Shaping a nanobody against a DUF1579 protein

The target is a bacterial protein containing a DUF1579 domain, and the sequence used here may be just one domain of it. The site is a set of strands and neighbouring loops, where aromatic and methionine side chains sit among threonines and acidic residues.

Target sequence: MQIPEPSPEHLWLSRLVGEWTIRGEYRMGPDQPTTETTGRESVRSLGKLWTIGEWFSGGDAAECDSIMTLGFDPRQDRFVGTFVTGAMTHLWPYVGTLDPESRRLTLDSEGPDFLGGKGMSRYQDIIEFQDDDHRTLTARVLGSDGEWRTFMTTHARRIRNDSNV

The starting binder is a 120-residue nanobody: EVQLAESGGGLVEPGGSLRLSCAASGRHFFAGYFGWGRQAPGKQRELVATISSDGSPSYVDSVKGRFTISRDNAKNTVYLQMNSLKPEDTAVYYCNAFRIFGRFLIRGSWGQGTQVTVSS

Here is the predicted structure of the unmutated complex.
């Protein structure tokens, strides 16, 4: 009964750990302003195998409004996780794939159509590192025409604490 | 529910200026983001400016450089400063409150509107 050693994929997830400022854009629809979004994310490890990311929408939000939990299942060779938000009762399951260059994690999910339609839509959250201190998240939904539509793009920049030694 | 009250509309000559105000009150589950929309005669309502909770503004091209959206968080009040007004800016202007929770937009109600008329 041993705790599994972290795989390279678990170590890749550890790059998410830290405190991050979030700035981005929310697309409200065609011919409408693209609304700037702000926030922060506080990401911690749970053991060495999972990350827990707490989202605080808005610059002065005192409470976490959404949680992203990520891991990797070596038996299935895939990333796994969940997303929950205080605005919905739907649990968002993730299944994810890392690109061969280990820069981009694509998280597939399924959930309600936000336009009040019936049934479920396919969604992707795409996490990509530009460097160790800068990552993007692209959120998109698959339309009935078979085309992906990006509705949010964010930039997360790491908050670093300097030490005086 | 958020209740919205717009004010500051009126009649103005082309090239003039007006400042609209939107006071938000009531329950604040949509606190965080605000916008100004307008509806011209015979047209559909269009959103022209938005402002995030930290005060970051965004505009459609037709008003960029002429309109400025701002907010006073202590008073839960949003402003639209409209400069260099043109006849095509004539419309009823509406305030809207909304929130973004992670990836999801929750749109609240619109106010009753305030008339802006730009006429020579």
């Amino acid at each position: 009964m041993q705790i599994p050693e972290p795989s390279p994929e678990h170590l890749w997830l550890s790059r998410l750990v830290g405190e991050w400022t979030i700035r981005g854009e929310y697309r409200m629809g065609p011919d409408q302003p693209t609304t700037e979004t702000t926030g922060r994310e506080s990401v911690r490890s749970l053991g060495k195998l999972w990350t827990i990311g707490e989202w605080f929408s808005g610059g002065d939000a005192a409470e976490c409004d959404s949680i992203m939990t990520l891991g990797f299942d070596p038996r299935q060779d895939r990333f796994v996780g969940t997303f929950v938000t205080g605005a919905m009762t739907h649990l968002w399951p993730y299944v994810g794939t890392l690109d061969p260059e280990s820069r981009r994690l694509t998280l597939d999910s399924e959930g309600p159509d936000f336009l009040g339609g019936k049934g479920m839509s396919r969604y992707q959250d795409i996490i990509e590192f530009q460097d160790d201190d800068h990552r993007t998240l692209t959120a998109r939904v698959l339309g009935s025409d078979g085309e992906w539509r990006t509705f949010m793009t964010t930039h997360a920049r790491r908050i670093r604490n300097d030490s005086n030694v | 529910e958020v209740q919205l009250a717009e004010s500051g509309g009126g009649l103005v000559e082309p090239g003039g200026s007006l400042r609209l105000s939107c006071a938000a009150s009531g329950r604040h589950f949509f606190a965080g983001y605000f916008g100004w929309g307008r509806q011209a005669p015979g047209k559909q309502r269009e959103l022209v400016a938005t402002i995030s909770s930290d005060g970051s503004p965004s505009y459609v091209d037709s008003v960029k450089g002429r309109f400025t959206i701002s907010r006073d968080n202590a008073k839960n009040t949003v402003y639209l400063q409209m400069n260099s007004l043109k006849p095509e800016d004539t419309a009823v202007y509406y305030c809207n409150a909304f929130r973004i929770f992670g990836r999801f937009l929750i749109r609240g109600s619109w106010g009753q509107g305030t008339q802006v008329t730009v006429s020579s």

Numbering runs sequentially along each chain and follows no antibody scheme. All structures and binding effects here are computed, with none measured in a lab.

In the starting model, the binder's CDR3 loop reaches across the target from Y26 to the region around F83, while CDR1, CDR2 and nearby framework residues meet the target's P33 to T37 stretch. Every substitution is in the binder, and each variant is compared with its parent, the best design so far.

Are T50→K, D54→H and L105→M together a favourable change? No, the prediction is unfavourable. In CDR2, K50 still rests on target T35 but trades threonine's hydrogen bond to it for one to the E36 backbone, and the formerly peripheral position 54 now meets target D60. In CDR3, M105 keeps Y26 and M28 and adds T35, but drops the backbone hydrogen bond to Y26. Other contacts rearrange too, so no single substitution can be blamed. The starting design remains the parent.

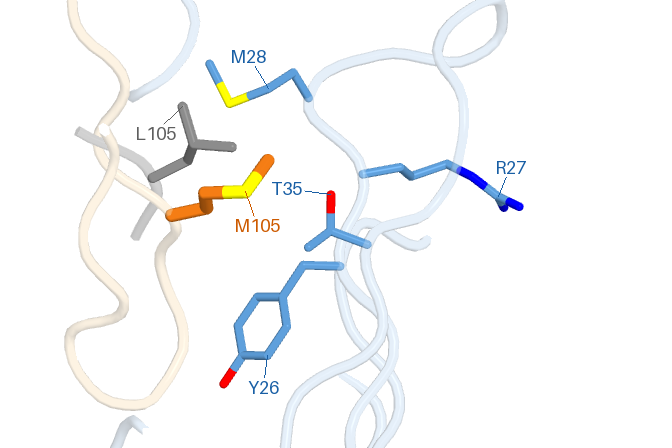
L105→M beside target Y26, M28 and T35, with the old side chain gray, the new one orange and target residues blue. Here and below, any dashes link polar atoms that lie close in one sampled model; the discussion ignores those that don't recur across predictions.

Does L105→F raise binding? It doesn't; predicted binding is about flat. The ring keeps leucine's contacts with target Y26 and M28 and reaches F114, but the backbone hydrogen bond to Y26 disappears. Gain and loss may cancel, and leucine stays.

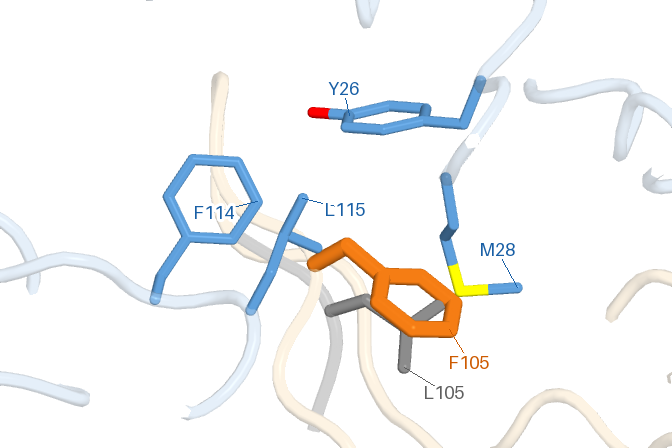
L105→F with target Y26, M28, F114 and L115.

Can Y33→K, S58→T and Y59→P be regarded as beneficial? No, they are predicted to be highly detrimental, and the model cannot place the binder with confidence. In the parent, Y33 of CDR1 lies on target T35 and T37, while in CDR2 S58 hydrogen-bonds to the T34 backbone and Y59 only grazes P33. Lysine gives up a flat ring and proline may distort the backbone, but the effects cannot be separated.

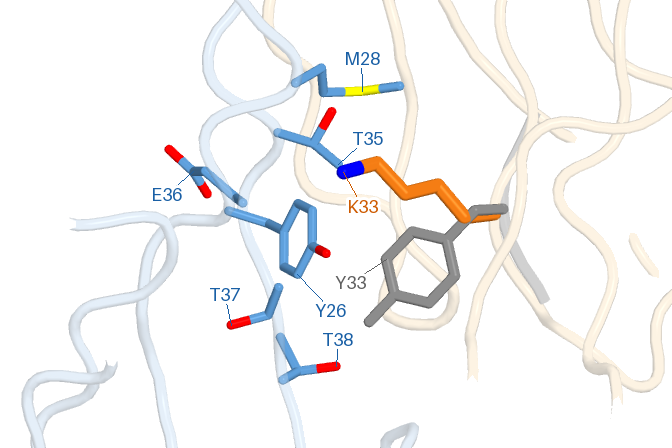
Y33→K overlaid on the parent's pose, near target T35, T37 and T38.

Does F98→D strengthen, weaken or preserve binding? It weakens it, by this estimate, and leaves the pose uncertain. This CDR3 phenylalanine covers target M28 and T35. A short, charged aspartate is probably a poor substitute against a methionine.

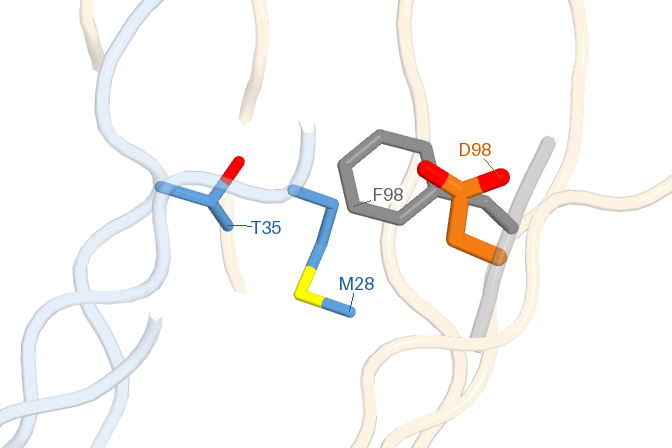
F98→D with target M28 and T35.

Is R107→H a favourable change? It is predicted to be neutral. The CDR3 arginine merely brushes target M28 and Q32, and histidine brushes only M28, so there seems little to win or lose. Binder Y33 slips off target T37 without apparent cost, and the parent is kept.

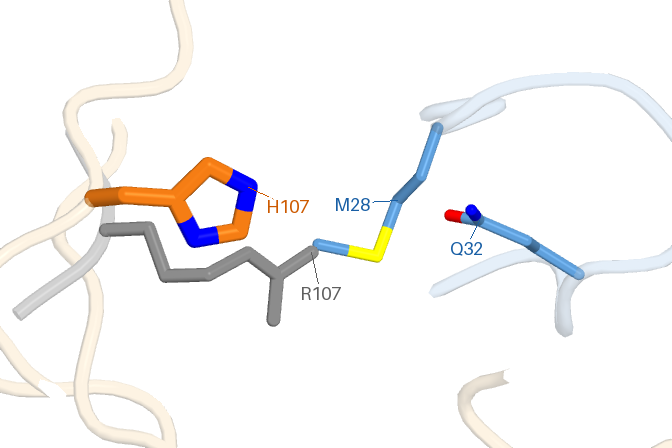
R107→H with target M28 and Q32.

Does R103→V raise binding? It doesn't; predicted binding falls sharply and no reliable pose emerges. This CDR3 arginine lies along target F83, L137, A139 and M152 and forms a salt bridge with D125, while its backbone hydrogen-bonds to Y26. Arginine offers a long hydrocarbon stem with a charged tip, which seems to suit a greasy recess containing an acid. Valine has neither the reach nor the charge.

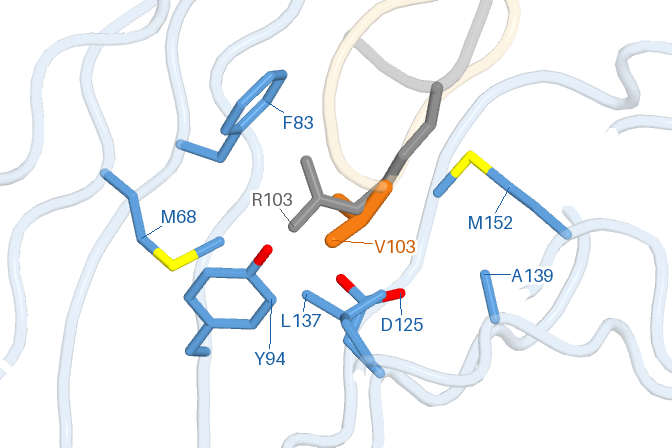
R103→V with target F83, D125, L137, A139 and M152.

Can T50→K on its own be regarded as beneficial? No, it is computed to be very detrimental, with no dependable pose. Threonine both touches and hydrogen-bonds to target T35, a close fit that a long lysine probably upsets. Lysine did find a place when accompanied by D54→H and L105→M, though that variant also lost ground, and the contacts don't explain why it fares worse alone.

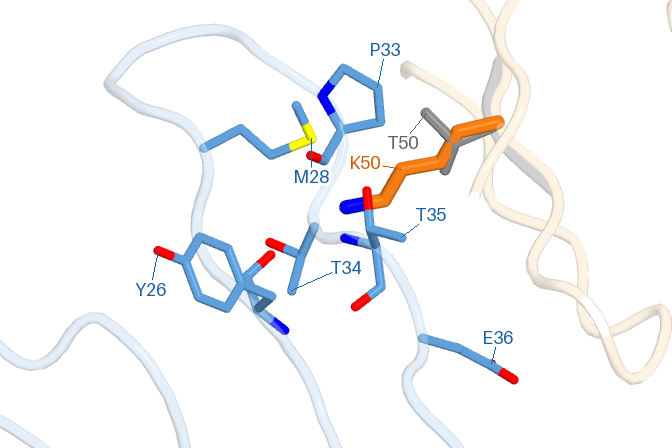
T50→K overlaid on the parent's pose, near target P33, T34, T35 and E36.

Do T50→A, Y59→F and F104→W strengthen, weaken or preserve binding? They weaken it greatly, by this estimate, and the placement becomes doubtful. Alanine removes the hydroxyl that bonded to target T35, while position 59 had little contact to lose. F104 in CDR3 occupies a largely hydrophobic pocket of target F83, T85, M88, W92 and F114, which tryptophan may overfill. The lost hydroxyl and the extra bulk are both plausible causes.

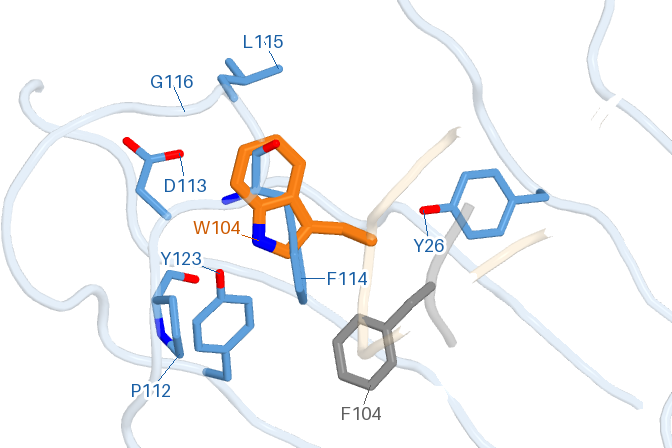
F104→W overlaid on the parent's pose, near target Y26, F114, L115 and Y123.

Is F101→V a favourable change? The prediction is neutral. Valine meets the same target residues as the CDR3 phenylalanine, D65 and A87, which suggests that a ring is not essential here. Elsewhere, binder S56 gains a hydrogen bond to target E36 and I100 reaches T35, while Y33 leaves T37. The substitution is not carried forward.

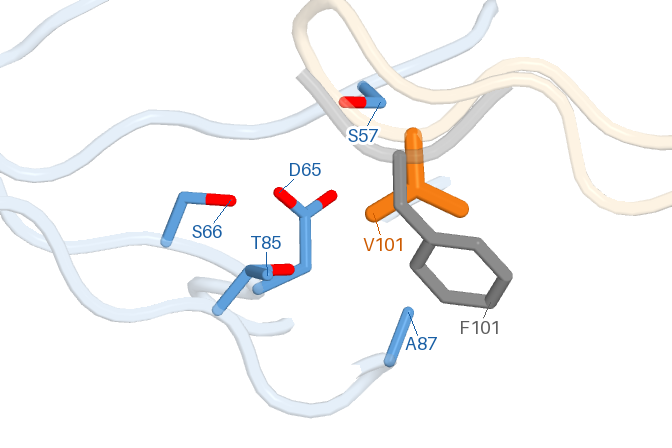
F101→V with target S57, D65, T85 and A87.

Does S58→H raise binding? It doesn't; it lowers predicted binding steeply, and the model settles on no pose. Serine makes a short-range hydrogen bond to the backbone of target T34. Histidine can hydrogen-bond too, but its rigid ring may not fit the geometry.

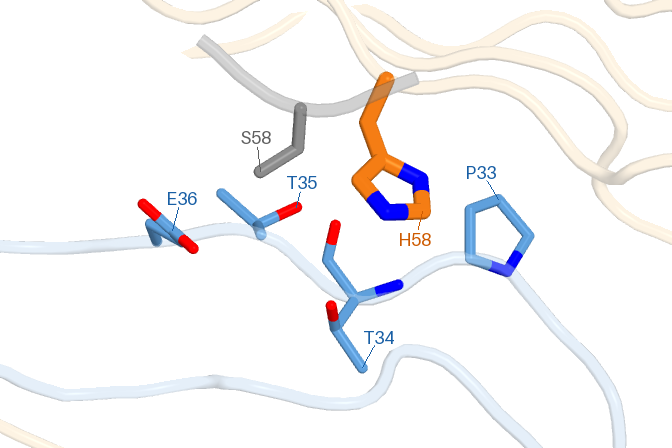
S58→H with target P33, T34, T35 and E36.

Can F104→D be regarded as beneficial? No, it is predicted to be severely detrimental, without a trustworthy pose. It replaces the ring nestled among target F83, M88, W92 and F114 with a negative charge. Stripping water from that charge in a hydrophobic pocket is likely to be costly.

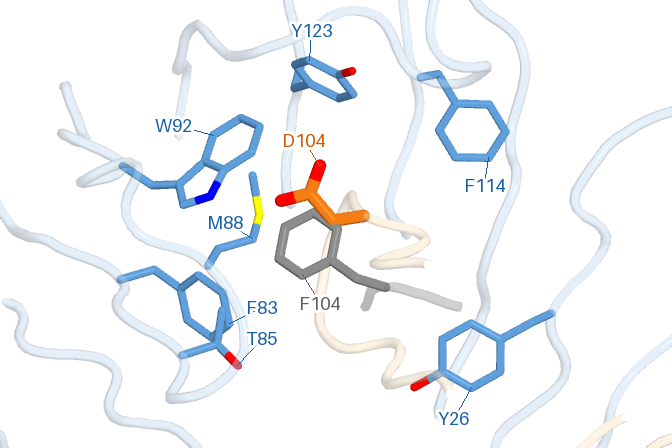
F104→D with target F83, T85, M88, W92 and F114.

Does F101→Y strengthen, weaken or preserve binding? It strengthens it, by this estimate, and this variant becomes the parent. Tyrosine keeps the contacts with target D65 and A87, and binder T50 now also touches target P33. A hydroxyl may suit the partly polar surroundings better than phenylalanine or valine does, but it makes no new hydrogen bond, so the contacts don't fully explain the gain.

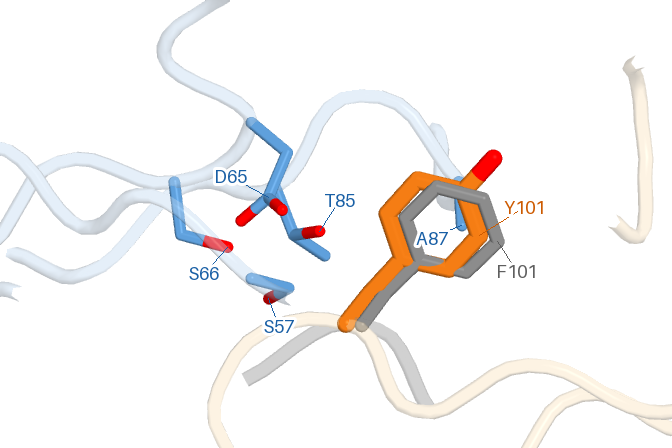
F101→Y with target S57, D65, T85 and A87.

Is R99→L a favourable change? No, it is predicted to be strongly unfavourable, and the pose becomes unreliable. This CDR3 arginine has no consistent contact with the target, so the interface offers no direct explanation. It may help shape the loop or supply useful charge near an acidic surface.

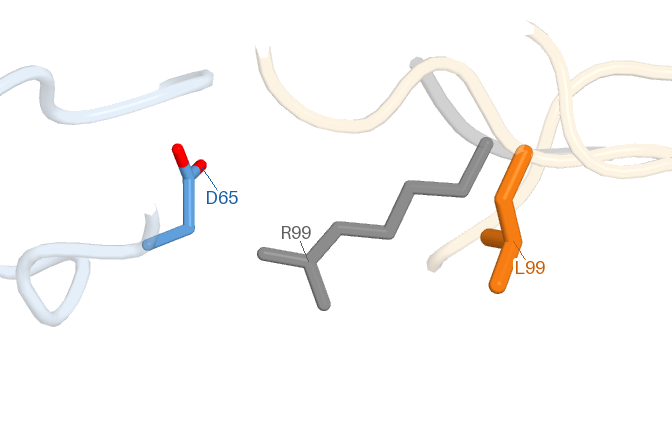
R99→L with target D65.

Do S53→N, I100→L and F104→G raise binding? They don't; predicted binding drops a long way, with no convincing pose. S53 in CDR2 only skims the target, whereas I100 in CDR3 rests on target Y26 and hydrogen-bonds to S57 through its backbone. Glycine at 104 would empty the hydrophobic pocket and loosen the loop, making it the likeliest cause, though it is not tested alone.

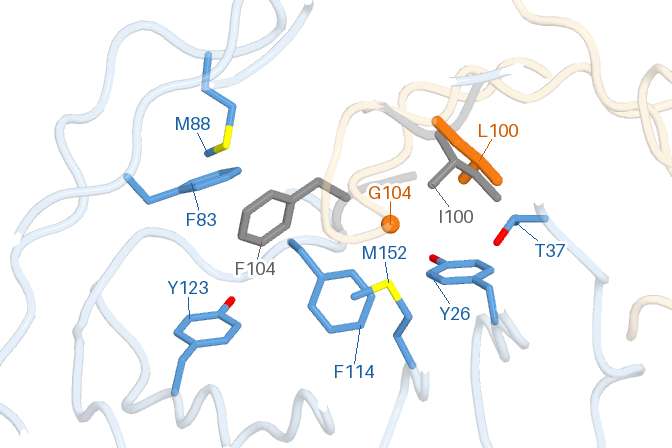
F104→G and I100→L with target Y26, F83, M88 and F114.

Can Y33→H, S58→N and F104→I be regarded as beneficial? Yes, they are predicted to be beneficial, and all three join Y101 in the new parent. H33 keeps target T35 but gives up T37 and a hydrogen bond that Y33 made to the T38 backbone in the outgoing parent. N58 preserves the hydrogen bond to the T34 backbone and also nestles against that residue. I104 holds F83, M88, W92 and F114 and regains T85, showing that the modelled pocket accepts a branched aliphatic side chain. Binder T50 also shifts from target T35 to a hydrogen bond with the T34 backbone. The credit belongs to the set.

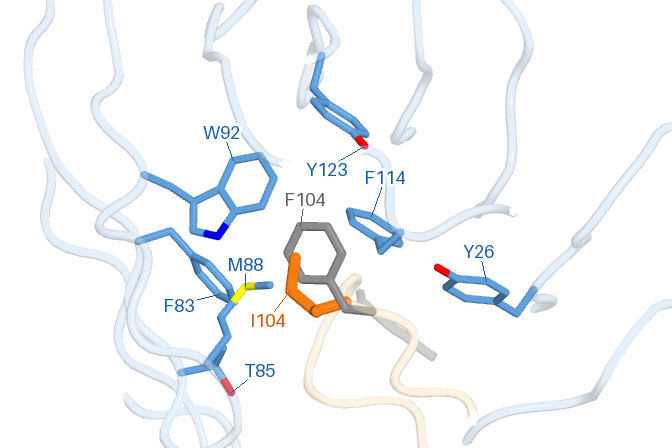
F104→I with target F83, T85, M88, W92 and F114.

Do S52→V, I100→L and I104→W strengthen, weaken or preserve binding? They weaken it substantially, by this estimate, and the binder shifts. In CDR2, position 52 goes from skimming target T35 and E36 to touching G58, and L100 adds T37 and S57 to its contact with Y26. W104 keeps M88, W92 and F114 but leaves F83 and T85 for M28, L115, Y123 and F151. Binder H33 loses target T35, and L47 loses M28. Tryptophan may be too large to sit as isoleucine does, which would fit its earlier appearance, although both times it comes with other substitutions.

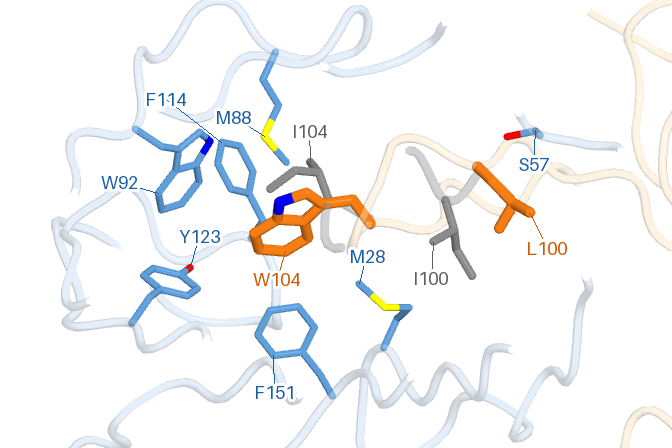
I104→W and I100→L with target M28, S57, M88, W92 and F114.

Are D54→N, F98→E and R107→W a favourable change? No, the prediction is strongly unfavourable, and the pose is unresolved. D54 and R107 make only glancing contacts in the parent, while F98 covers target M28 and T35. An acid at 98 is the natural suspect, given the result with aspartate, but the other two may contribute.

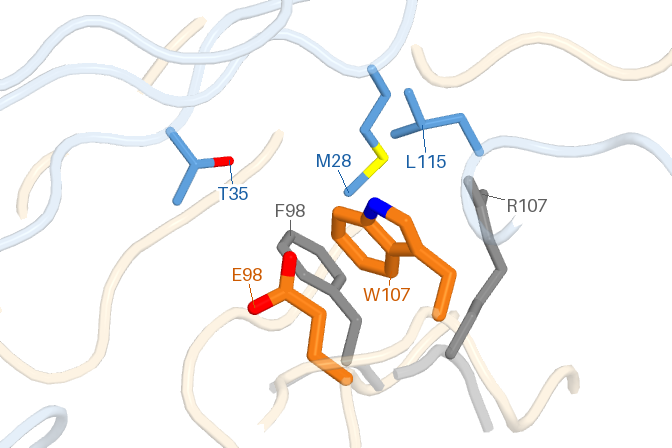
R107→W and F98→E overlaid on the parent's pose, near target M28, T35 and L115.

The best design overall carries Y33→H, S58→N, F101→Y and F104→I. It is predicted to bind far better than the starting design, with moderate confidence in the modelled interface.

Final sequence: EVQLAESGGGLVEPGGSLRLSCAASGRHFFAGHFGWGRQAPGKQRELVATISSDGSPNYVDSVKGRFTISRDNAKNTVYLQMNSLKPEDTAVYYCNAFRIYGRILIRGSWGQGTQVTVSS

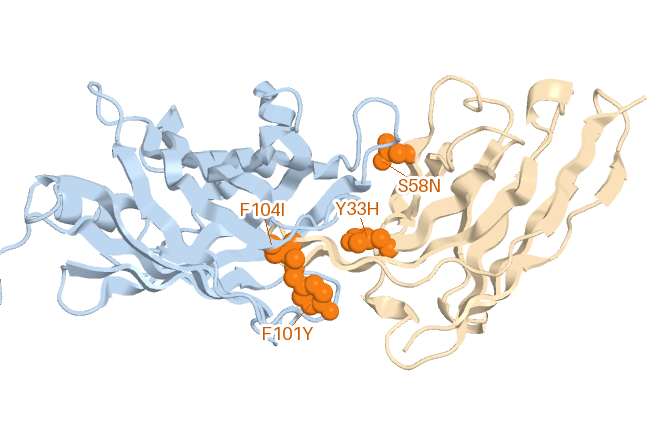
The final complex, with the target pale blue, the binder pale orange and side chains that differ from the start as orange spheres.

The predictions favour a binder anchored by CDR3. They call for arginine at 103 to cross the target's hydrophobic recess and pair with D125, and a medium-sized hydrophobic residue at 104, isoleucine or phenylalanine, for the pocket around F83, M88, W92 and F114. They favour phenylalanine at 98 over target M28, tyrosine at 101 beside D65 and A87, and keeping R99 despite its lack of steady contact. Position 105 accepts leucine or phenylalanine, and 107 tolerates histidine.

Along the target's P33 to T35 stretch, the predictions favour compact hydrogen-bonding side chains, threonine at binder position 50 and asparagine or serine at 58, with histidine or tyrosine at 33. They argue against acids at 98 and 104, valine at 103, lysine at 50 and histidine at 58. On the weaker evidence of combined substitutions, they also discourage emptying the pocket at 104 with glycine or crowding it with tryptophan.